The binder covers a mostly helical face of a HEPN domain-containing protein from Rhizobiaceae, where leucine, isoleucine, proline and tyrosine side chains lie among charged residues and neighbouring loops. The binder itself is a helical miniprotein of 75 residues. All structures and binding effects described here are predicted, and none is measured.

Target sequence: MDLAHPDQSAKVRDILALATQYRDAAVKLGEGVSKPNHIPRRLLALHSIELYLNALLLAKGIDQKTICGFEHDLGERTRIAVNAGLVLRSRTAEHLATLSRNREYIVIRYGPVPTAKLSQINRVMATLDEVSKRVRRMLRAT

Starting binder: SESEEVKLLKRALRRLIYRYLKKLGLDPDSPEAKKAARKMLRQFKYDLEQAGFDTSSFTEEAFSPEAIEAEHRAQ

The predicted pose of the binder on its target:
Amino acid sequence: MDLAHPDQSAKVRDILALATQYRDAAVKLGEGVSKPNHIPRRLLALHSIELYLNALLLAKGIDQKTICGFEHDLGERTRIAVNAGLVLRSRTAEHLATLSRNREYIVIRYGPVPTAKLSQINRVMATLDEVSKRVRRMLRAT
Amino acid sequence: SESEEVKLLKRALRRLIYRYLKKLGLDPDSPEAKKAARKMLRQFKYDLEQAGFDTSSFTEEAFSPEAIEAEHRAQ
Repeated sequence: MDLAHPDQSAKVRDILALATQYRDAAVKLGEGVSKPNHIPRRLLALHSIELYLNALLLAKGIDQKTICGFEHDLGERTRIAVNAGLVLRSRTAEHLATLSRNREYIVIRYGPVPTAKLSQINRVMATLDEVSKRVRRMLRAT
Repeated sequence: SESEEVKLLKRALRRLIYRYLKKLGLDPDSPEAKKAARKMLRQFKYDLEQAGFDTSSFTEEAFSPEAIEAEHRAQ
């Protein structure tokens, strides 16, 4: 389970790089923005979290097609990642599950049923910060 | 002269639209799918403008069925 194929190592690095680009963009959008609308920042942050988790799952031997099948389900990704050894504070794991249960992915906001309650942006950014650090640490050790 | 942040927002939105249309079971070329995608694009552009972004690059071509499919295949 923790064996990475040589072909997968390059893919994992590419996904991590993209996740980091999304994280850096989400952080940068927060620096100059005085208005309360955090939708663009939220979209970037959630995509970053997904990509960090995808990189970890791929590195742990879960194939790309299976990972794509999760779509936007951060709770399922988190469950599998924790089972594979990702260490998260309980508050962070709970938040990732809540994001999935409440359908906080931006699709719900813009679809025909736009009623999901949204986490505070500072909580989203804190979750991103922890996930990025923990995934990167785990993948550096391997 | 498009910022990196705007490029990433466009990519993220194309992925979001793809997943939503697929969840609805809509043919990407159908009038229903095009209407849903246009509505999502319009609503997201409004949110971007409220956050102070220039949305001139969020064109119908950038969110065509072909562009959305290409984004999905690139992930």

Each mutant makes one or more swaps in the incumbent, the best binder so far, and replaces it only by doing better.

## Mutant 1

Q: Binder Arg19, on helix 1, forms a salt bridge with target Glu50, touches Glu71 and lies near the similarly charged Arg77. In the computational model, does R19A tighten or loosen the complex?

A: Neither; predicted binding is about the same. Ala19 only grazes target His72, while binder Tyr20 gains contact with target Tyr110. Relief from repulsion may offset the lost salt bridge.

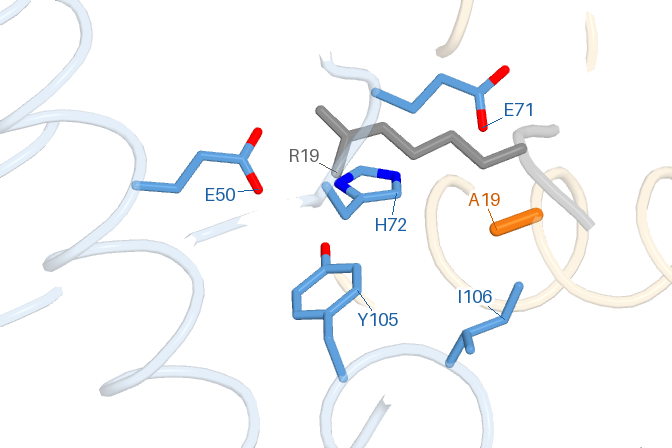
R19A, with the old side chain gray, the new one orange, and target residues including Glu50, Glu71 and His72 blue. These views use one predicted model apiece and draw its polar contacts as dashes; the text goes by what most predictions agree on, which may be fewer bonds.

## Mutant 2

Q: On helix 1, Glu5 pairs with target Lys28 and touches Ala25 and Leu29, while Leu9 rests against target Pro40 and Leu44. The binder's terminal Gln75 has a backbone hydrogen bond with target Lys11. Does E5K+L9S+Q75K impair predicted binding?

A: Yes, severely, and no reliable binding arrangement emerges. Placing lysine beside target Lys28 and losing leucine's hydrophobic surface are both plausible causes.

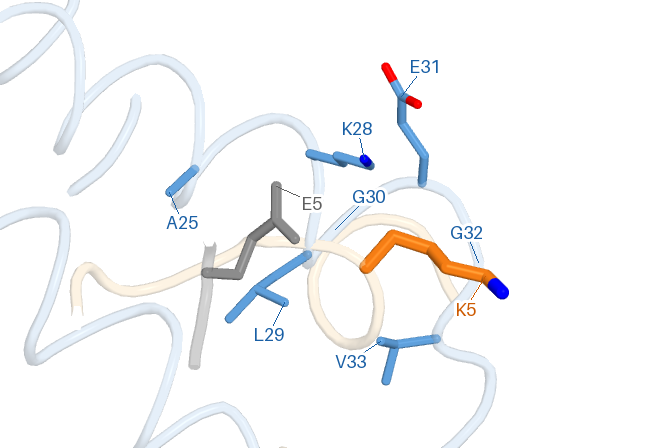
E5K overlaid on the earlier pose, near target Ala25, Lys28 and Leu29.

## Mutant 3

Q: On helix 1, Glu4 grazes target Gln21, Leu9 meets target Pro40 and Leu44, and Ala12 nestles against target Tyr22, Leu43 and His47. Does E4A+L9V+A12R improve predicted binding?

A: No, it makes it far worse, leaving the binder's placement uncertain. Arginine may fit poorly among Ala12's largely nonpolar neighbours, or valine may be too short, but neither is isolated.

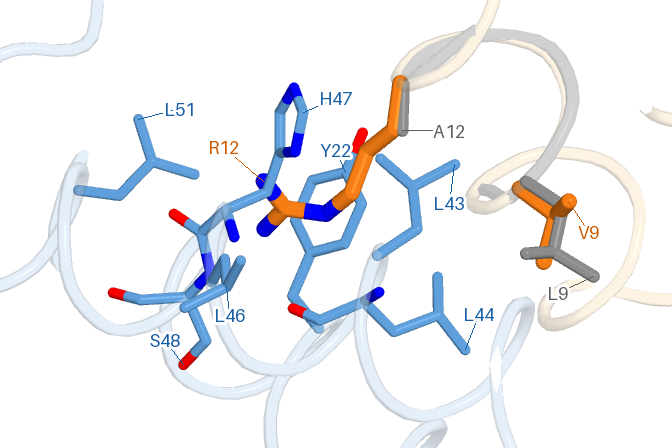
A12R and L9V overlaid on the earlier pose, near target Tyr22, Leu43, Leu44 and His47.

## Mutant 4

Q: Binder Ala12 faces target Tyr22, Leu43 and His47. Does A12L alone tighten or loosen the modelled complex?

A: Neither, to any clear degree. Leu12 keeps Leu43 and His47 but loses Tyr22. Binder Arg15 gains a hydrogen bond to target His47, while Phe44 loses target Ile39. The site apparently accommodates a larger nonpolar group without rewarding it.

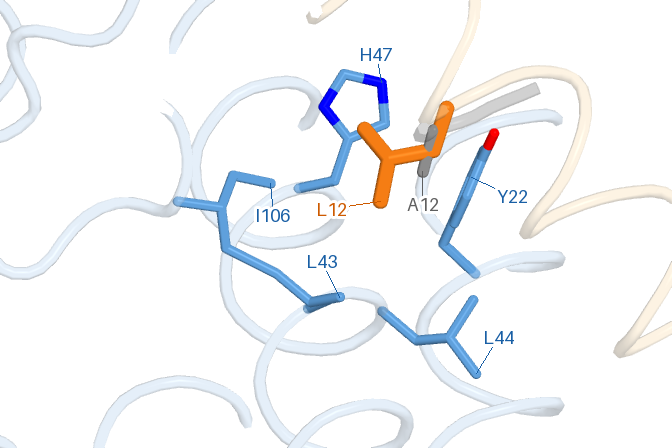
A12L beside target Tyr22, Leu43 and His47.

## Mutant 5

Q: Phe44, on binder helix 2, lies against target Ile39, Leu43 and Tyr110. Is F44I expected to impair binding?

A: Yes, greatly; the binder can no longer be placed with confidence. Isoleucine is also hydrophobic, so the ring's reach and flat shape probably matter, whether for covering the target or supporting the binder's helices.

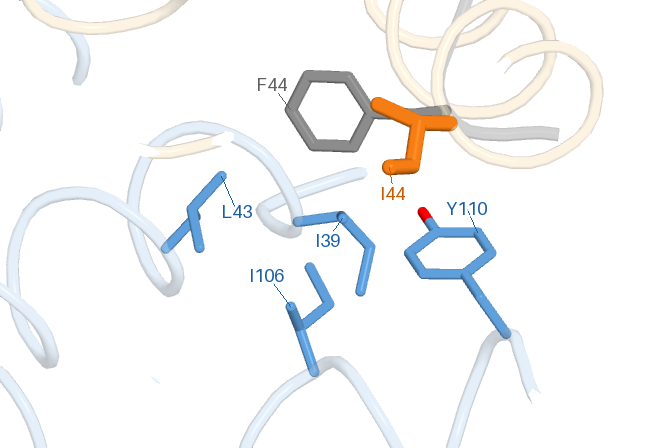
F44I overlaid on the earlier pose, near target Ile39, Leu43 and Tyr110.

## Mutant 6

Q: Tyr20, on binder helix 1, touches target Val107. Does Y20E improve predicted binding?

A: Yes, and this mutant becomes the incumbent. Glu20 forms a salt bridge with target Arg103. Binder Leu16 reaches target His72, Met40 reaches target Ile108, and Arg19 hydrogen-bonds to the backbone of target Glu71. Binder Gln43 and Asp47 lose their links to target Tyr110. The charge pairing may help, but so may removing a bulky ring and letting nearby contacts resettle.

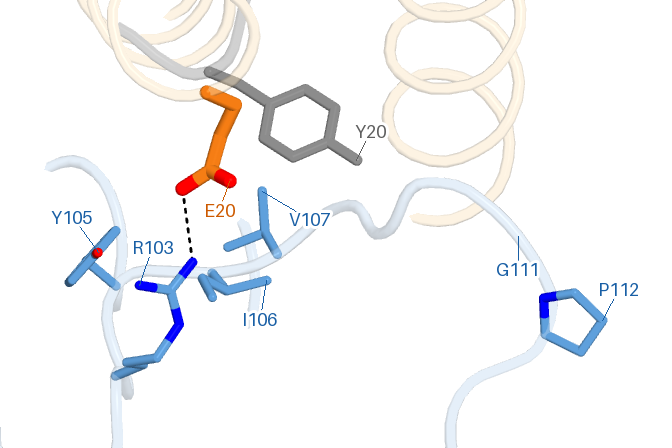
Y20E beside target Arg103, Ile106 and Val107.

## Mutant 7

Q: Binder Ala12 touches target Tyr22, Leu43 and His47, with a backbone hydrogen bond to Tyr22. Lys23, on helix 1, lies against the positive target Arg103, and Arg73, on helix 3, has no lasting target contact. Does A12L+K23R+R73E tighten or loosen the modelled complex?

A: It loosens it. Leu12 keeps its neighbours but not the hydrogen bond, and neither Arg23 nor Glu73 engages the target steadily. Binder Arg15 loses its salt bridge to target Glu50, and Arg19 its bond to the backbone of target Glu71. These polar losses may explain the decline, though no single swap can be blamed.

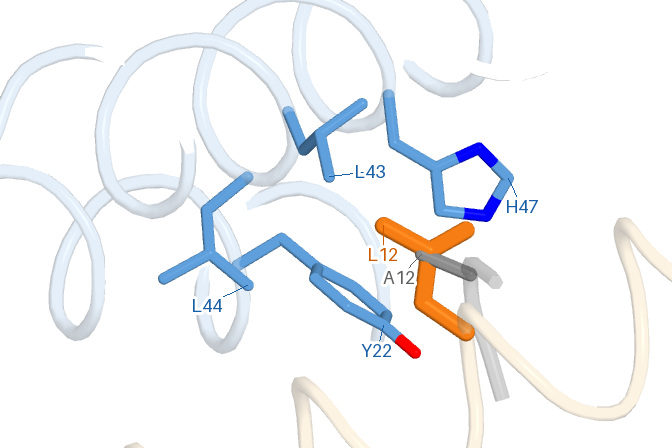
A12L among target Tyr22, Leu43, Leu44 and His47.

## Mutant 8

Q: Binder Glu20 pairs with target Arg103. On helix 2, Ala36 has no steady partner and Gln43 touches target Ile108. Does E20T+A36I+Q43H impair predicted binding?

A: Yes. Thr20 hydrogen-bonds to target Arg109, His43 meets target Tyr110 and bonds to the Gly111 backbone, and Ile36 stays unengaged. However, binder Met40 trades target Ile108 for Arg109, and Phe44 loses target Val107. The new hydrogen bonds perhaps fail to repay the lost nonpolar contact.

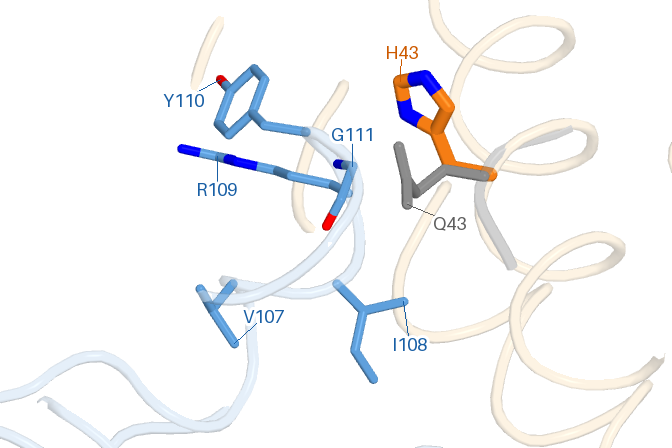
Q43H beside target Ile108, Tyr110 and Gly111.

## Mutant 9

Q: On helix 1, Glu4 grazes target Gln21, Leu9 meets target Pro40 and Leu44, and Leu13 brushes target Leu43 and Ile108. Does E4Y+L9Y+L13I improve predicted binding?

A: No, it is roughly neutral. Tyr4 hydrogen-bonds to target Gln21, Tyr9 adds target Leu43 to leucine's contacts, and Ile13 has no persistent partner. Position 9 seems to accept a large ring that preserves hydrophobic coverage.

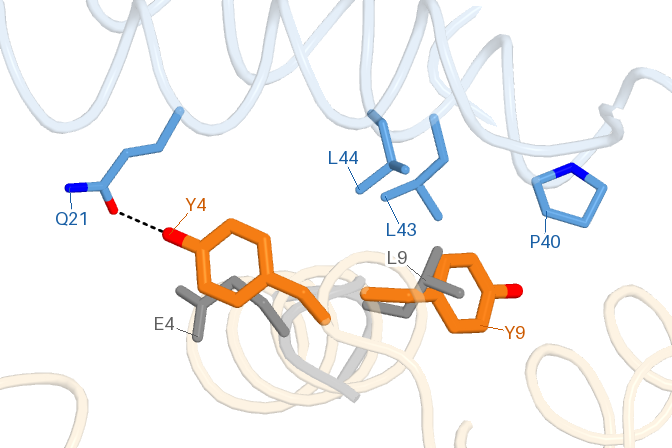
L9Y and E4Y beside target Gln21, Pro40, Leu43 and Leu44.

## Mutant 10

Q: Asp47, on binder helix 2, has a backbone hydrogen bond with target Asn37 and touches Ile39. Does D47L tighten or loosen the modelled complex?

A: It loosens it. The binder shifts, and Leu47 meets target Ile108 instead. Binder Met40 loses that same residue, and Phe44 loses target Val107. Leucine may draw the helix toward a different nonpolar partner at its neighbours' expense.

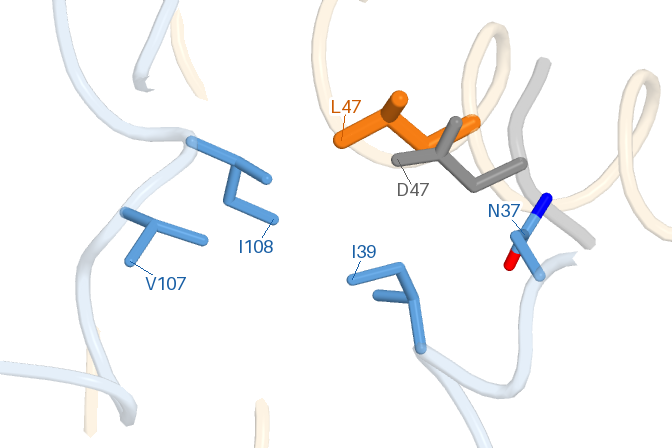
D47L with target Asn37, Ile39, Val107 and Ile108.

## Mutant 11

Q: Binder Glu20 forms a salt bridge with target Arg103. Does the charge reversal E20K impair predicted binding?

A: No, it is left about intact. The binder adopts a different pose, however, with Lys20 just brushing target Gly32. The contacts do not explain the tie, which says little about lysine's fit beside target Arg103.

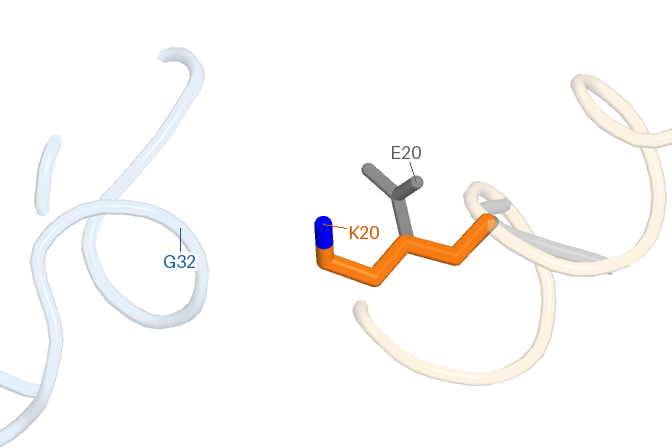
E20K near target Gly32, with the old binder overlaid on the new pose.

## Mutant 12

Q: On helix 1, Leu8 contacts target Gln21 and Tyr22, and Arg15 touches target His47. Arg15 and Arg19 both pair with target Glu50, and Arg19 also hydrogen-bonds to target Glu71 and His72. Does L8V+R15K+R19W improve predicted binding?

A: No, it becomes much worse, with no dependable docked structure. Losing Arg19 was tolerated in mutant 1, so tryptophan's bulk, the shorter valine or changing both arginines together are likelier explanations.

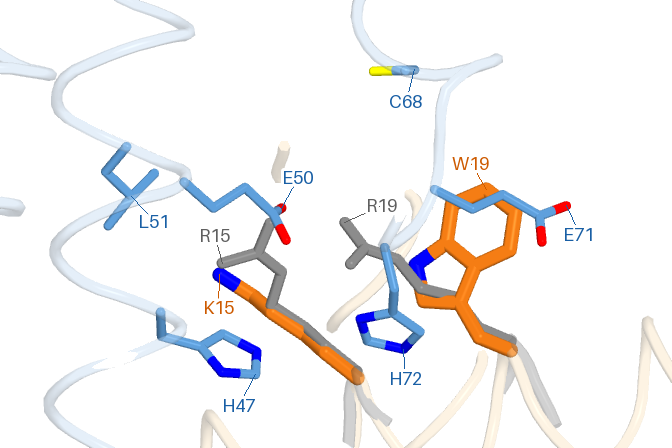
R19W and R15K overlaid on the earlier pose, near target His47, Glu50, Glu71 and His72.

## Mutant 13

Q: Along helix 1, Leu9 meets target Pro40 and Leu44, Leu16 meets target His72 and Tyr105, and Leu24 has no regular target partner. Does L9Q+L16H+L24E tighten or loosen the modelled complex?

A: It loosens it drastically, and the binder's position is unresolved. Making these leucines polar probably erodes the helix's hydrophobic face, although their separate contributions are unknown.

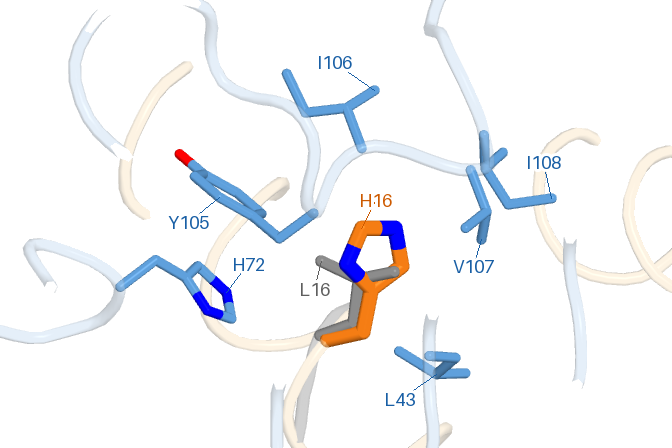
L16H overlaid on the earlier pose, near target Leu43, His72 and Tyr105.

## Mutant 14

Q: Binder Lys23 lies against target Arg103, Gln43 touches target Ile108, and Phe53, in the loop after helix 2, covers target Leu29 and Pro40. Does K23R+Q43N+F53I impair predicted binding?

A: No, it improves it, and these swaps join Y20E in the incumbent. Arg23 remains near target Arg103 without pressing against it, Asn43 hydrogen-bonds to the backbone of target Arg109, and Ile53 keeps phenylalanine's partners. Binder Leu16 gains target Leu43 and Met40 gains target Arg109, while hydrogen bonds to target Glu71 and Asn37 disappear. The shorter amide may suit the target loop, but the credit cannot be divided.

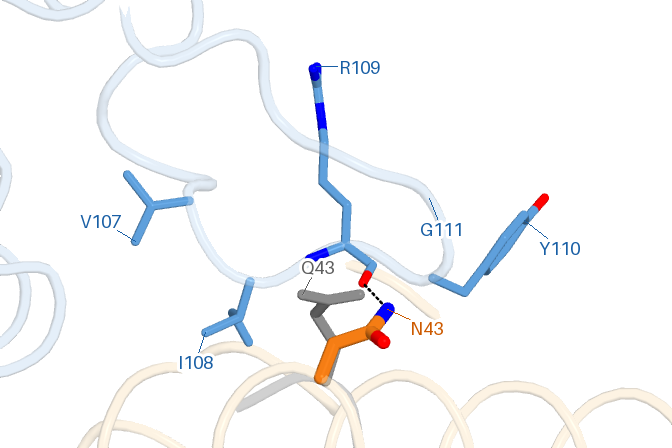
Q43N beside target Ile108, Arg109 and Tyr110.

## Mutant 15

Q: In this incumbent, binder Glu20 only skims target Ile106. Does E20V improve predicted binding?

A: No, it makes little difference. Val20 has no stable target contact, and binder Leu16 and Met40 lose target Leu43 and Arg109, respectively. With its salt bridge already absent, glutamate apparently contributes little here.

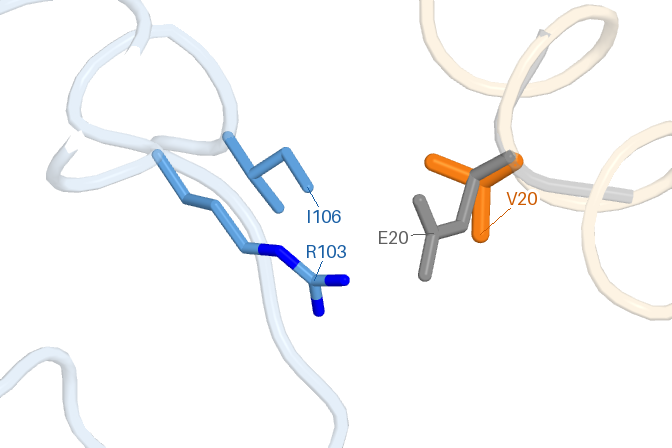
E20V with target Arg103 and Ile106.

## Mutant 16

Q: Binder Leu8 touches target Gln21 and Tyr22, with a backbone hydrogen bond to the latter. On helix 2, Ala36 meets target Tyr110 and Ala51 meets target Pro40. Does L8A+A36V+A51S tighten or loosen the modelled complex?

A: It loosens it greatly. Ala8 merely touches target Tyr22, Val36 loses target Tyr110, and Ser51 only grazes target Asn37 and Pro40. Binder Glu5 also loses its salt bridge to target Lys28. Poorer packing across both helices is a likely cause, with no swap singled out.

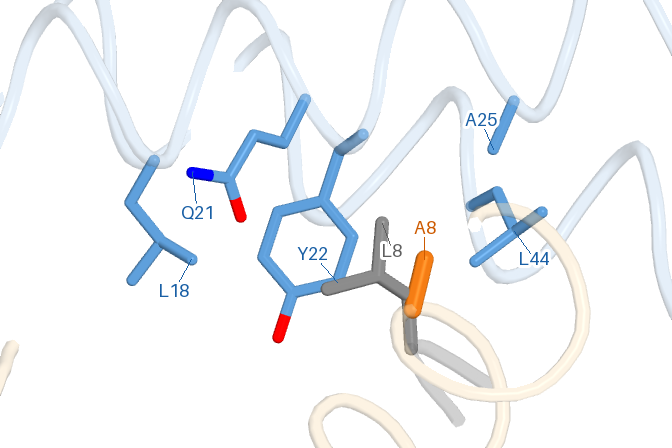
L8A beside target Leu18, Gln21, Tyr22 and Ala25.

## What the predictions favor

The best design is mutant 14, carrying Y20E+K23R+Q43N+F53I. It is predicted to bind far better than the starting binder, with a confidently modelled interface.

Final binder: SESEEVKLLKRALRRLIYRELKRLGLDPDSPEAKKAARKMLRNFKYDLEQAGIDTSSFTEEAFSPEAIEAEHRAQ

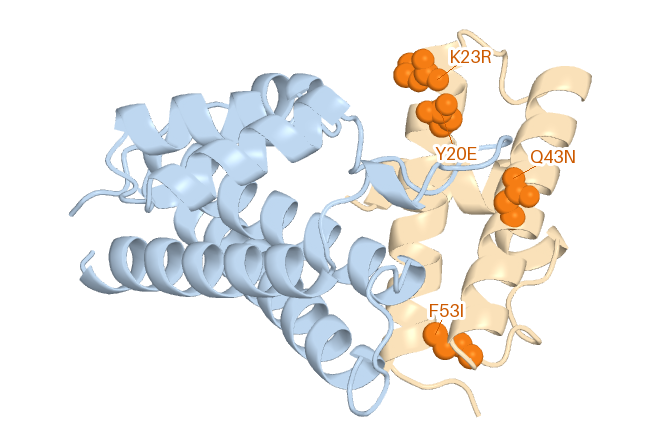
The final complex, with the target pale blue, the binder pale orange and side chains that differ from the start as orange spheres.

The predictions favor a hydrophobic binder face over target Tyr22, Leu29, Ile39, Pro40, Leu43 and Leu44. The clearest preference is for phenylalanine at binder position 44. Combined swaps suggest keeping leucine at 8 and 16, and leucine or tyrosine at 9. Position 12 accepts alanine or, as a lone swap, leucine, while Ala51 and Ile53 cover target Pro40.

Around this core, the favored design pairs Glu5 with target Lys28, bonds Asn43 to the backbone of target Arg109, and retains Asp47. At binder position 20, glutamate outperforms tyrosine, yet valine does about as well in the final design. Binder Arg19 likewise gives way to alanine in the starting design, so a modelled salt bridge need not be essential.

The predictions argue directly against F44I and D47L. More tentatively, because these swaps come in groups, they disfavor positive charge at binder positions 5 and 12, shorter side chains at 8 and 9, small or amide-bearing polar residues at 9, histidine at 16 and tryptophan at 19.